The target is a tetratricopeptide repeat protein from Acinetobacter.

Target sequence: MQKLSMDKNYINYMKFFVIGDLDQAEFFLKKSLENIYDDDDTISMLLQRLGSLVYLKGDEKQAFELYDSSITLTKKSLISLLLYAKFLCYESKKYHSAIDICDSIIEITLSDNYPKTEMEIRKDYYLNEAKKIKKECEQAFKNDSQPNPDASPEK

Starting minibinder sequence: EDREEKLLKAIAKLESSGSREEIKKRAKRVEDALIEFLESSPDSEKIPLIKKLIKQVLDEFAPFLK

Predicted complex (target, then binder):
Amino acid sequence: MQKLSMDKNYINYMKFFVIGDLDQAEFFLKKSLENIYDDDDTISMLLQRLGSLVYLKGDEKQAFELYDSSITLTKKSLISLLLYAKFLCYESKKYHSAIDICDSIIEITLSDNYPKTEMEIRKDYYLNEAKKIKKECEQAFKNDSQPNPDASPEK
Amino acid sequence: EDREEKLLKAIAKLESSGSREEIKKRAKRVEDALIEFLESSPDSEKIPLIKKLIKQVLDEFAPFLK
């Protein structure tokens, strides 16, 4: 984990990202990912950053694949699901898909299968955020009155 | 003085945290470094993407910040 603050590739990713050079940001983020082993939480976080990045470059399909991989890698951790829901609701505006993810978060937080790591001790936070995002997606869908195309058209 | 680099390193250090105490301390340092950057470069064209990066990072750790 302290490796990211010493990882020149990760630092360069952020430097190029903040000036809008998304091609160089992507190059360095991928370099940072190549050097991480057996740290699924860090890999998952970086996969989602890459997903958000390629979305900004117009590659919507790759963005959803990267977020899906992040969720699979973490076995549907609440944090990976919540961040995907935020991306779907606020960035890509796939409101129906965001609601599906929020429903998954709500189901997990209400089950006896809630993980109890020091990093994930706040089930109330996840439950409340999922309900908030779901309500915002429902409001946005009603205001737009447009069909919400399925973000994952593939089977 | 490269306040941008100080800010980016503070972000990376926050993302390397292993405990709630480290997260609280390092999130405060990110916020302080952001304030310093904004005070020194209030018209920087980097501000919109810096804010996006910081929002992503803080969203990742919000469950642990109360």

Nothing here is measured in the lab: every structure and every effect on binding is a computed prediction.

Swapping in Q to H at position 56 and V to Y at position 57 is predicted to leave the binder much weaker. In the starting design, Q56 on binder helix 3 lies against target R49 and hydrogen bonds to target S52, while V57 only grazes R49. Two rings may be too bulky here, but the mutant cannot be placed reliably on the target, so this remains a guess.

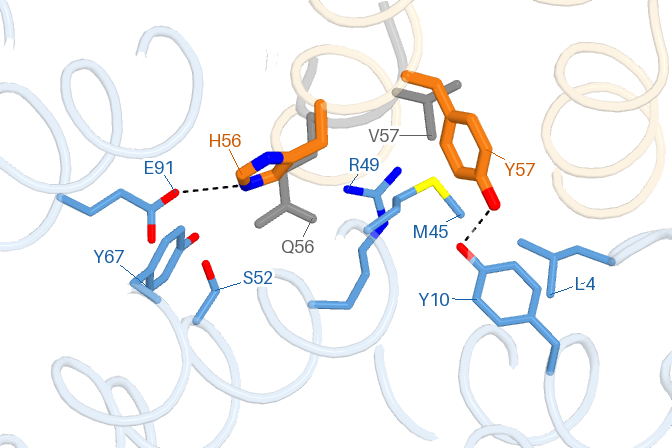
Q to H at position 56 and V to Y at position 57 near target R49 and S52, with old side chains in gray, new ones in orange and target residues in blue. Each close-up shows one of several predicted models, with close polar atoms joined by dashes; the text goes by what most predictions agree on, which may be fewer bonds.

For E to Q at position 15 with L to F at position 49, the prediction is about level with the best design so far. On binder helix 1, Q15 keeps the hydrogen bond to target Y10 but gives up the salt bridge to target R49 and the contact with M45. On helix 3, F49 covers target F17 and V18 as the leucine does, and also reaches G20. The changes may each be harmless or may cancel, and neither is kept.

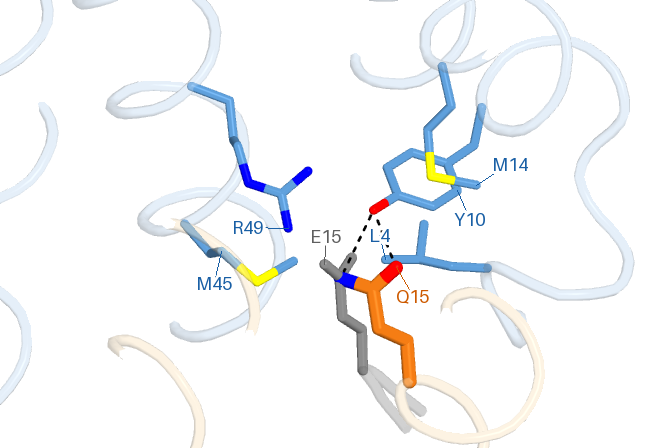
E to Q at position 15, with target Y10, M45 and R49.

Introduce S to M at position 16 and I to K at position 23, and predicted binding declines sharply. M16 rests on target K3 and S5, which the serine only brushes, while binder position 23 on helix 2 has no lasting target contact in either form. Helix 3 loses contacts with target S52, L56 and I79. The longer M16 may shift the binder, or a charge at position 23 may disturb its fold.

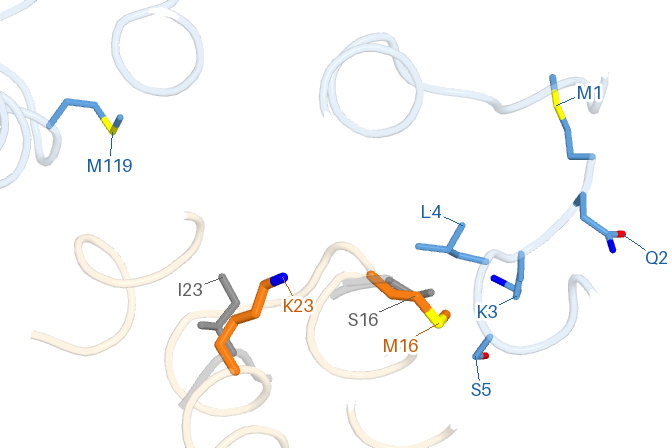
S to M at position 16 and I to K at position 23, with target K3, L4 and S5.

Changing E to K at position 4 and L to M at position 8 is expected to give a far weaker binder. Binder E4 is at the fringe, near target V18, whereas L8 sits against target M14 and K15. The compact, branched leucine may fit there better than a flexible methionine, though no dependable model of the complex emerges to show it.

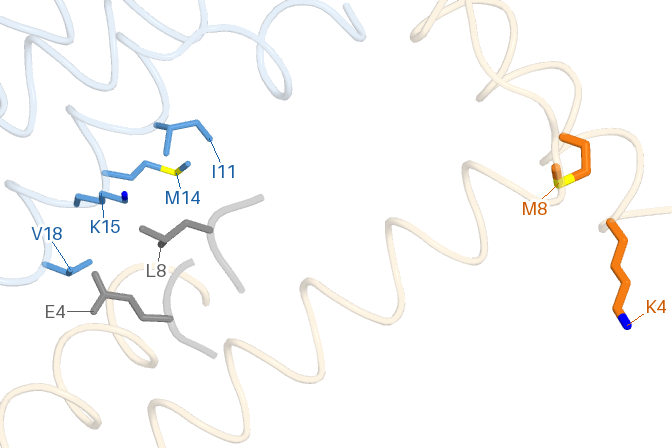
L to M at position 8 and E to K at position 4, overlaid on the earlier pose, with target M14, K15 and V18.

The mutant with K to F at position 52 and D to A at position 59 is a predicted step back from the best design so far. Binder K52 lays its carbon chain on target F17 and L56 and pairs its charge with E91, and binder D59 pairs with target K86. F52 still touches F17 and E91, and A59 still touches K86, but neither can form a salt bridge. The missing charge pairs plausibly contribute to the decline.

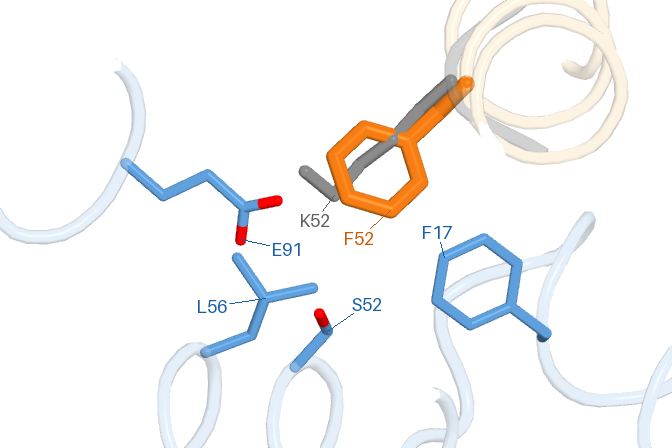
K to F at position 52, with target F17, L56 and E91.

With R to L at position 26 and P to Y at position 63, modelled binding falls steeply. Binder R26, on helix 2, makes no regular contact with the target. P63, near the end of helix 3, nestles against target I79, Y125 and Y126. A tyrosine may be too large for that spot and would free the backbone that proline constrains, but the mutant's position is too uncertain to tell.

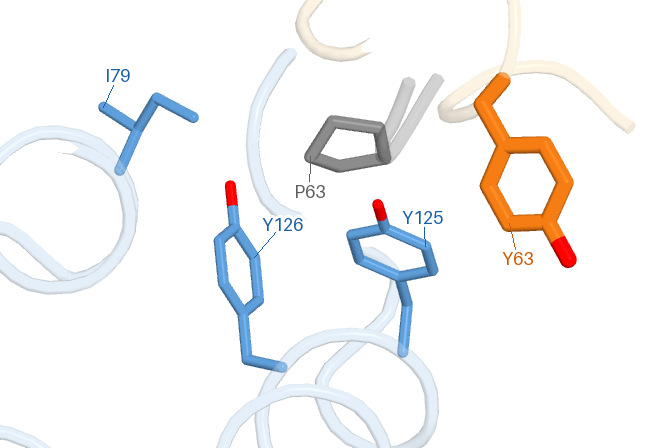
P to Y at position 63, overlaid on the earlier pose, with target I79, Y125 and Y126.

Swapping in E to R at position 4 and K to E at position 9 should, by prediction, leave the binder about as good as before. The long R4 reaches target V18 and I19, while binder position 9 stays clear of the target. Further along helix 1, binder A12 and E15 lose some packing, which may offset the gain. The starting design remains the best design so far.

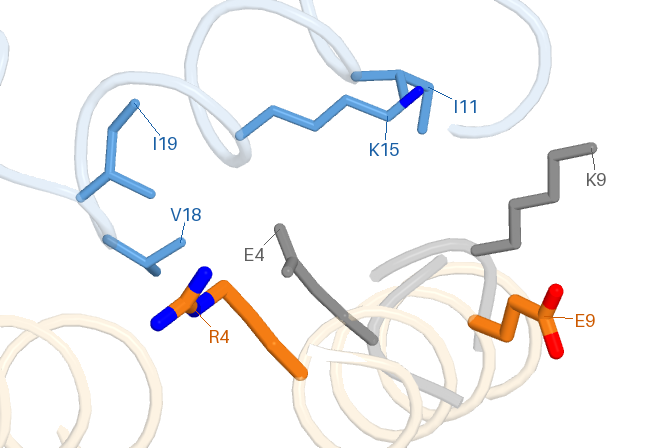
E to R at position 4 and K to E at position 9, with target K15, V18 and I19.

For Q to L at position 56 with F to W at position 61, the prediction is a large regression. L56 still lies on target R49 but has no polar group to hydrogen bond with target S52. W61 just reaches target R122, adding little to a position that had no stable contact, and binder K46 comes away from target V18 and I19. Both mutants that replace Q56 do badly, which hints that its amide matters, although each carries a second change.

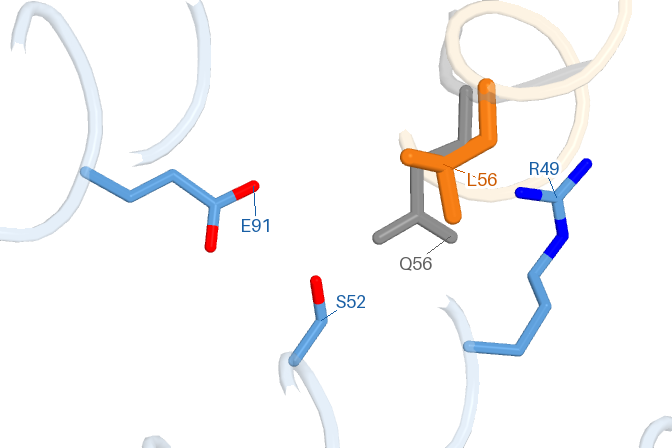
Q to L at position 56, with target R49, S52 and E91.

Introduce E to R at position 4 and K to H at position 52, and the result is a severe drop in predicted binding. The mutant has no trustworthy placement on the target. Since R4 is tolerated in an earlier mutant, suspicion falls on H52. Shorter than lysine and mostly uncharged, histidine is a poor substitute for a side chain that spans target F17 and L56 and pairs with E91.

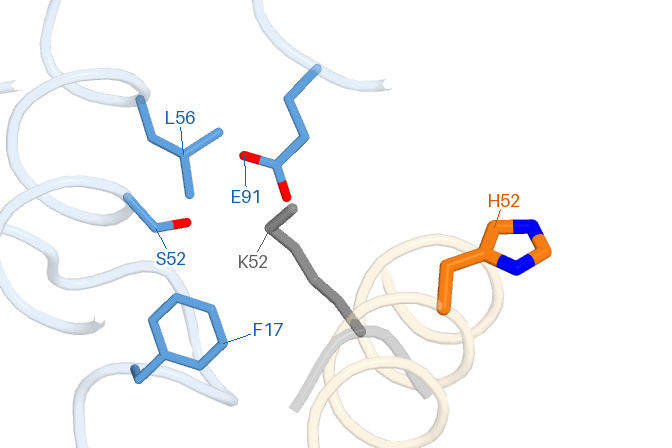
K to H at position 52, overlaid on the earlier pose, with target F17, L56 and E91.

Changing E to D at position 5 and L to G at position 49 is predicted to weaken the binder. D5 preserves the salt bridge to target K15. G49, having no side chain, leaves target F17 and V18 largely uncovered, although binder L53 picks up a contact with V18. Lost hydrophobic packing and glycine's low helix propensity could both play a part, as could the loss of contact between binder P63 and target I79.

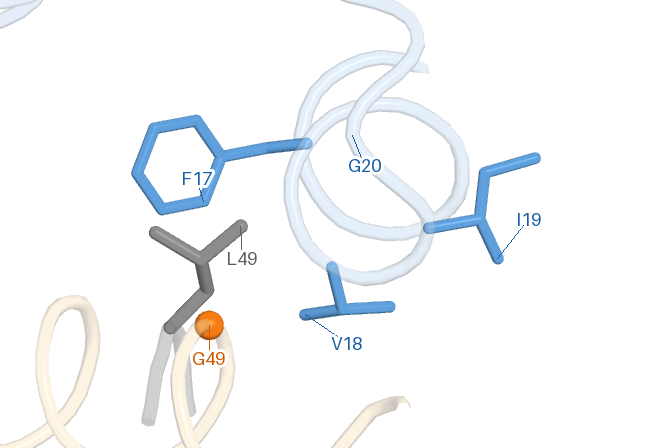
L to G at position 49, with target F17, V18, I19 and G20.

The mutant with V to E at position 57 and E to Y at position 60 is computed to bind less well than the best design so far. The salt bridge to target R49 passes from binder position 60 to E57, which also hydrogen bonds to target Y10. Y60 keeps the packing on target M45 and L83 and adds I79. These local gains do not explain the result, though binder K46 does lose its hold on target V18 and I19.

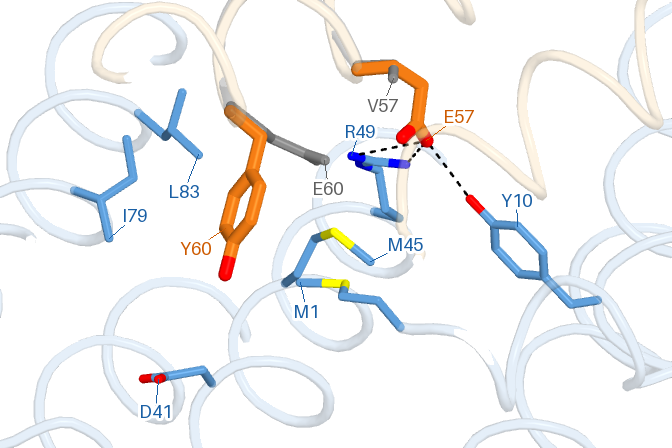
E to Y at position 60 and V to E at position 57, with target Y10, M45, R49, I79 and L83.

With L to H at position 49 and P to N at position 63, predicted binding drops a long way. H49 hydrogen bonds to the backbone of target V18 but leaves F17, and N63 retains only target Y125, losing I79 and Y126. The salt bridge from binder K52 to target E91 also goes. Polar side chains seem ill suited to one or both of these hydrophobic patches.

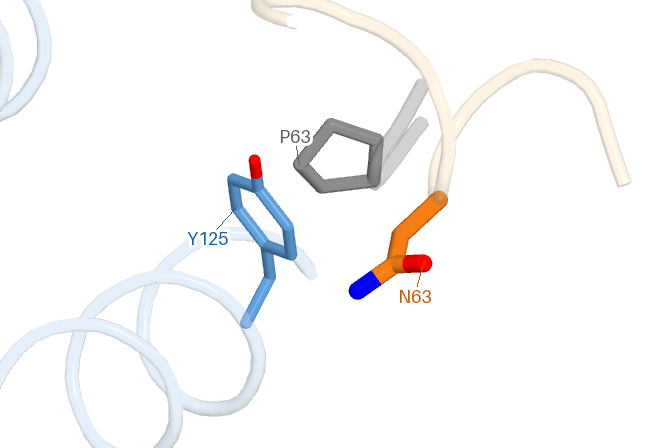
P to N at position 63, with the old binder overlaid on the new pose, next to target Y125.

Swapping in L to G at position 49 and F to Y at position 64 leaves predicted affinity roughly unchanged. G49 again makes little contact with target F17 and V18, and binder K52 loses its salt bridge. However, where F64 simply rests on target M119, Y64 also hydrogen bonds to the backbone of target E118, M119 and E120. These bonds may compensate for the glycine, so leucine at position 49 appears useful but not indispensable. Neither change is kept.

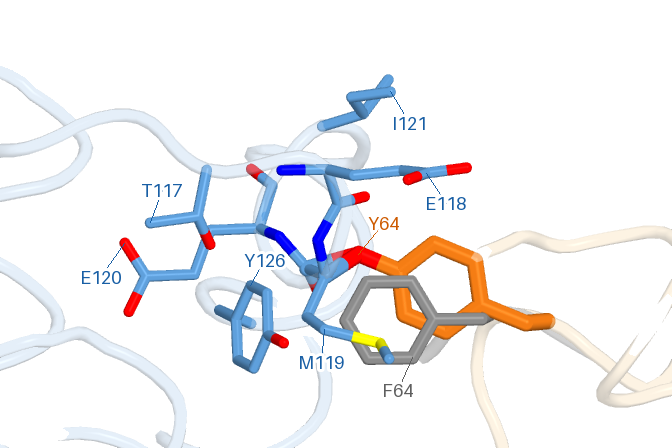
F to Y at position 64, with target E118, M119 and E120.

For L to F at position 53 with E to G at position 60, the computed outcome is far below the best design so far. F53 keeps target M14 and F17 and adds Y13, while G60 loses M45 and the salt bridge to R49 and scarcely meets L83. Binder K46, K52 and Q56 each lose a contact as well. The larger ring may push helix 3 outward, or the glycine may loosen it.

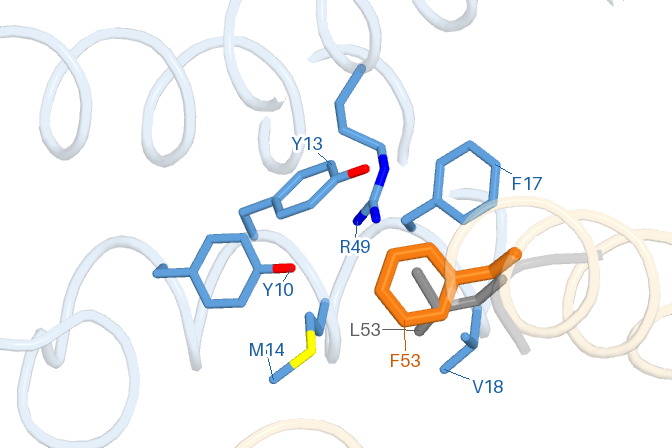
L to F at position 53, with target Y13, M14 and F17.

Introduce K to L at position 46 and P to M at position 63, and expected binding declines greatly. The changes remove packing residues at both ends of helix 3, K46 on target V18 and I19 and P63 on target I79, Y125 and Y126. The new contacts cannot be modelled with confidence. Mutants with aromatic, polar and now aliphatic replacements for P63 all do badly, suggesting that proline's shape counts, although it is never changed alone.

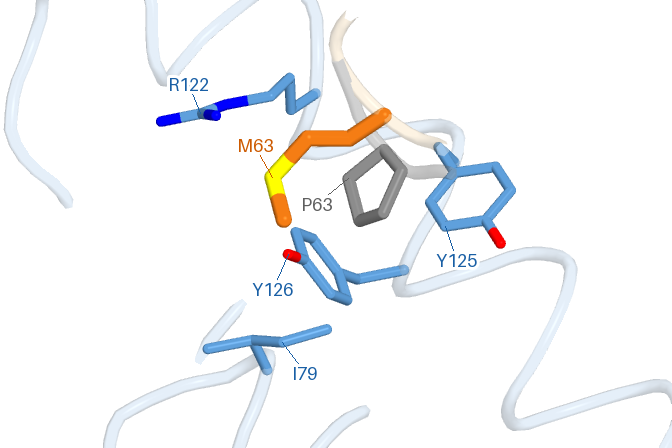
P to M at position 63, with target I79, Y125 and Y126.

Changing I to Y at position 11 and E to Y at position 15 is predicted to make a much poorer binder. Binder I11 sits on target M14, and E15 fits among target Y10, M45 and R49. Two tyrosines one helical turn apart could crowd this face of helix 1, but the mutant settles into no clear binding arrangement that would confirm it.

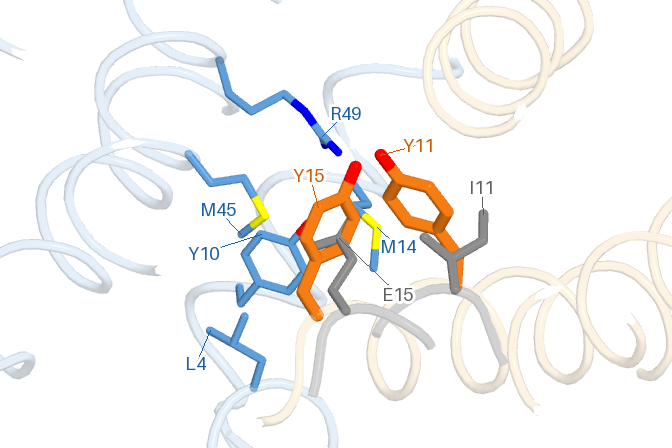
E to Y at position 15 and I to Y at position 11, overlaid on the earlier pose, with target Y10, M14, M45 and R49.

The mutant with E to D at position 5 and K to Q at position 9 is a predicted improvement on the best design so far. The shorter D5 loses the salt bridge to target K15 and only skims it, while Q9 comes lightly into contact with target S5 and I11. Such faint contacts do not account for the gain, and D5 also appears in an earlier mutant predicted to be weaker. Both changes are carried forward.

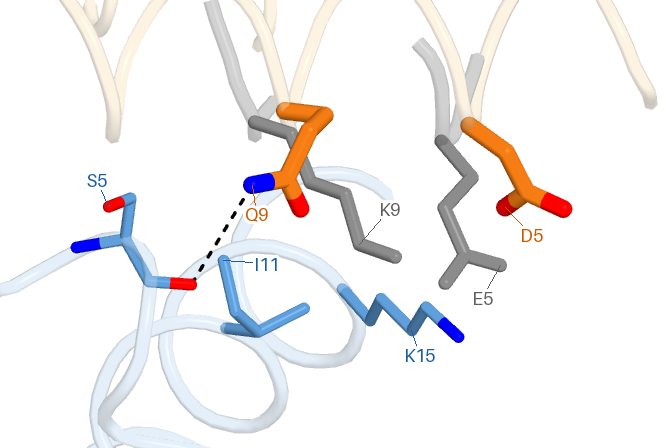
K to Q at position 9 and E to D at position 5, with target S5, I11 and K15.

With I to F at position 11 and E to L at position 15 added to this new design, modelled binding falls heavily. No reliable complex is obtained. Leucine cannot make the hydrogen bond to target Y10 that both E15 and Q15 provide, and binder position 11 again places a ring where isoleucine meets target M14. Either could be responsible, and neither is kept.

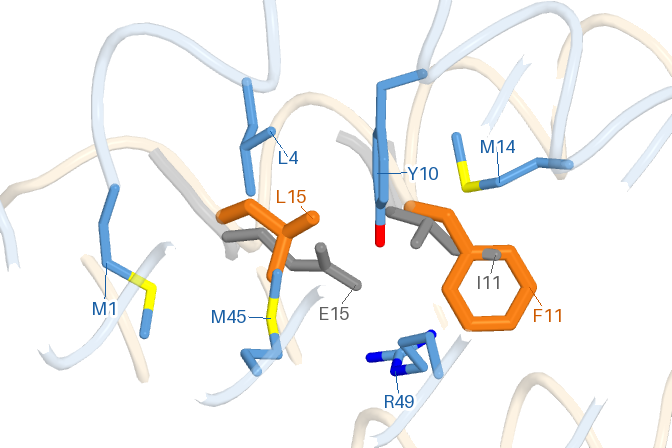
E to L at position 15 and I to F at position 11, with target Y10, M14, M45 and R49.

Swapping in I to M at position 50 and E to K at position 60 is predicted to leave the binder stronger. M50 covers target V18 just as the isoleucine does. K60 gives up the salt bridge to target R49 but keeps M45 and adds L83, which E60 does not contact in the parent design. Binder D59 also loses its salt bridge to target K86. Lysine's long carbon chain may suit this hydrophobic surface, while binder E15 still pairs with R49, but the credit cannot be assigned to one change. Both are carried forward.

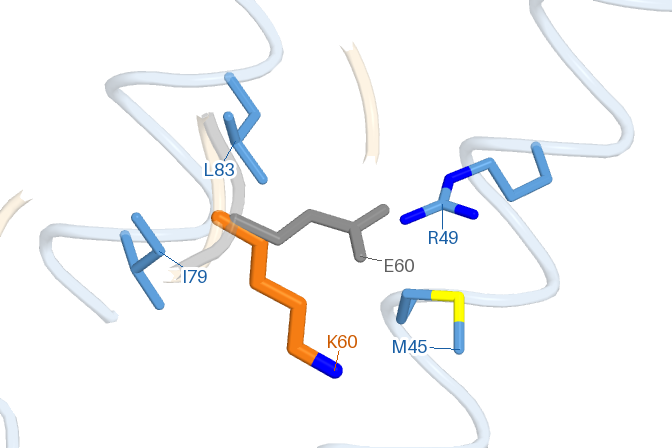
E to K at position 60, with target M45, R49 and L83.

The best design overall carries E to D at position 5, K to Q at position 9, I to M at position 50 and E to K at position 60. It is predicted to bind far better than the starting design, and its interface is modelled with confidence.

Final sequence: EDREDKLLQAIAKLESSGSREEIKKRAKRVEDALIEFLESSPDSEKIPLMKKLIKQVLDKFAPFLK

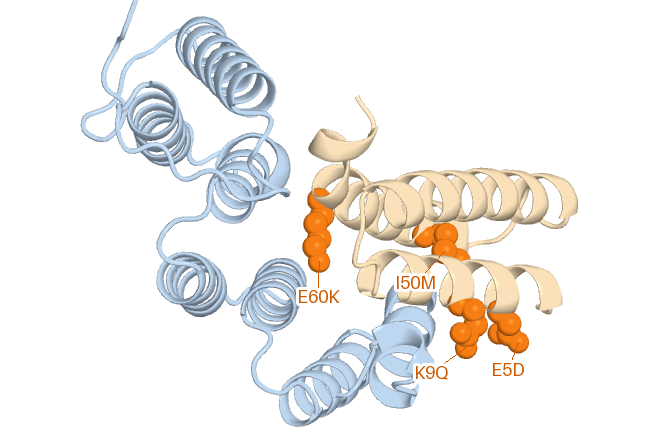
The whole final complex, with the target in pale blue, the binder in pale orange and the side chains that differ from the start as orange spheres.

Because every mutant carries two changes, preferences at single positions are inferences. The predictions favor an interface carried by binder helices 1 and 3, with medium-sized hydrophobic side chains over target M14, F17 and V18: L8, I11, L49, M50 and L53. Position 49 is relatively forgiving and appears to accept phenylalanine. Proline is favored at position 63, against target I79, Y125 and Y126.

Around this packing, the predictions favor glutamate or glutamine at binder position 15 to hydrogen bond with target Y10, and glutamine at position 56 for target S52. Lysine suits positions 46, 52 and 60, where its chain lies on hydrophobic target residues, and at position 52 it also pairs with target E91. The salt bridges from binder positions 5, 59 and 60 appear dispensable. The changes to avoid, on these predictions, are aromatic rings at positions 11 and 52, loss of the hydrogen bonding groups at 15 and 56, and replacement of P63. Glycine in helix 3 brings no predicted gain, and extra local contacts seem to offer little when the rest of that helix loses its own.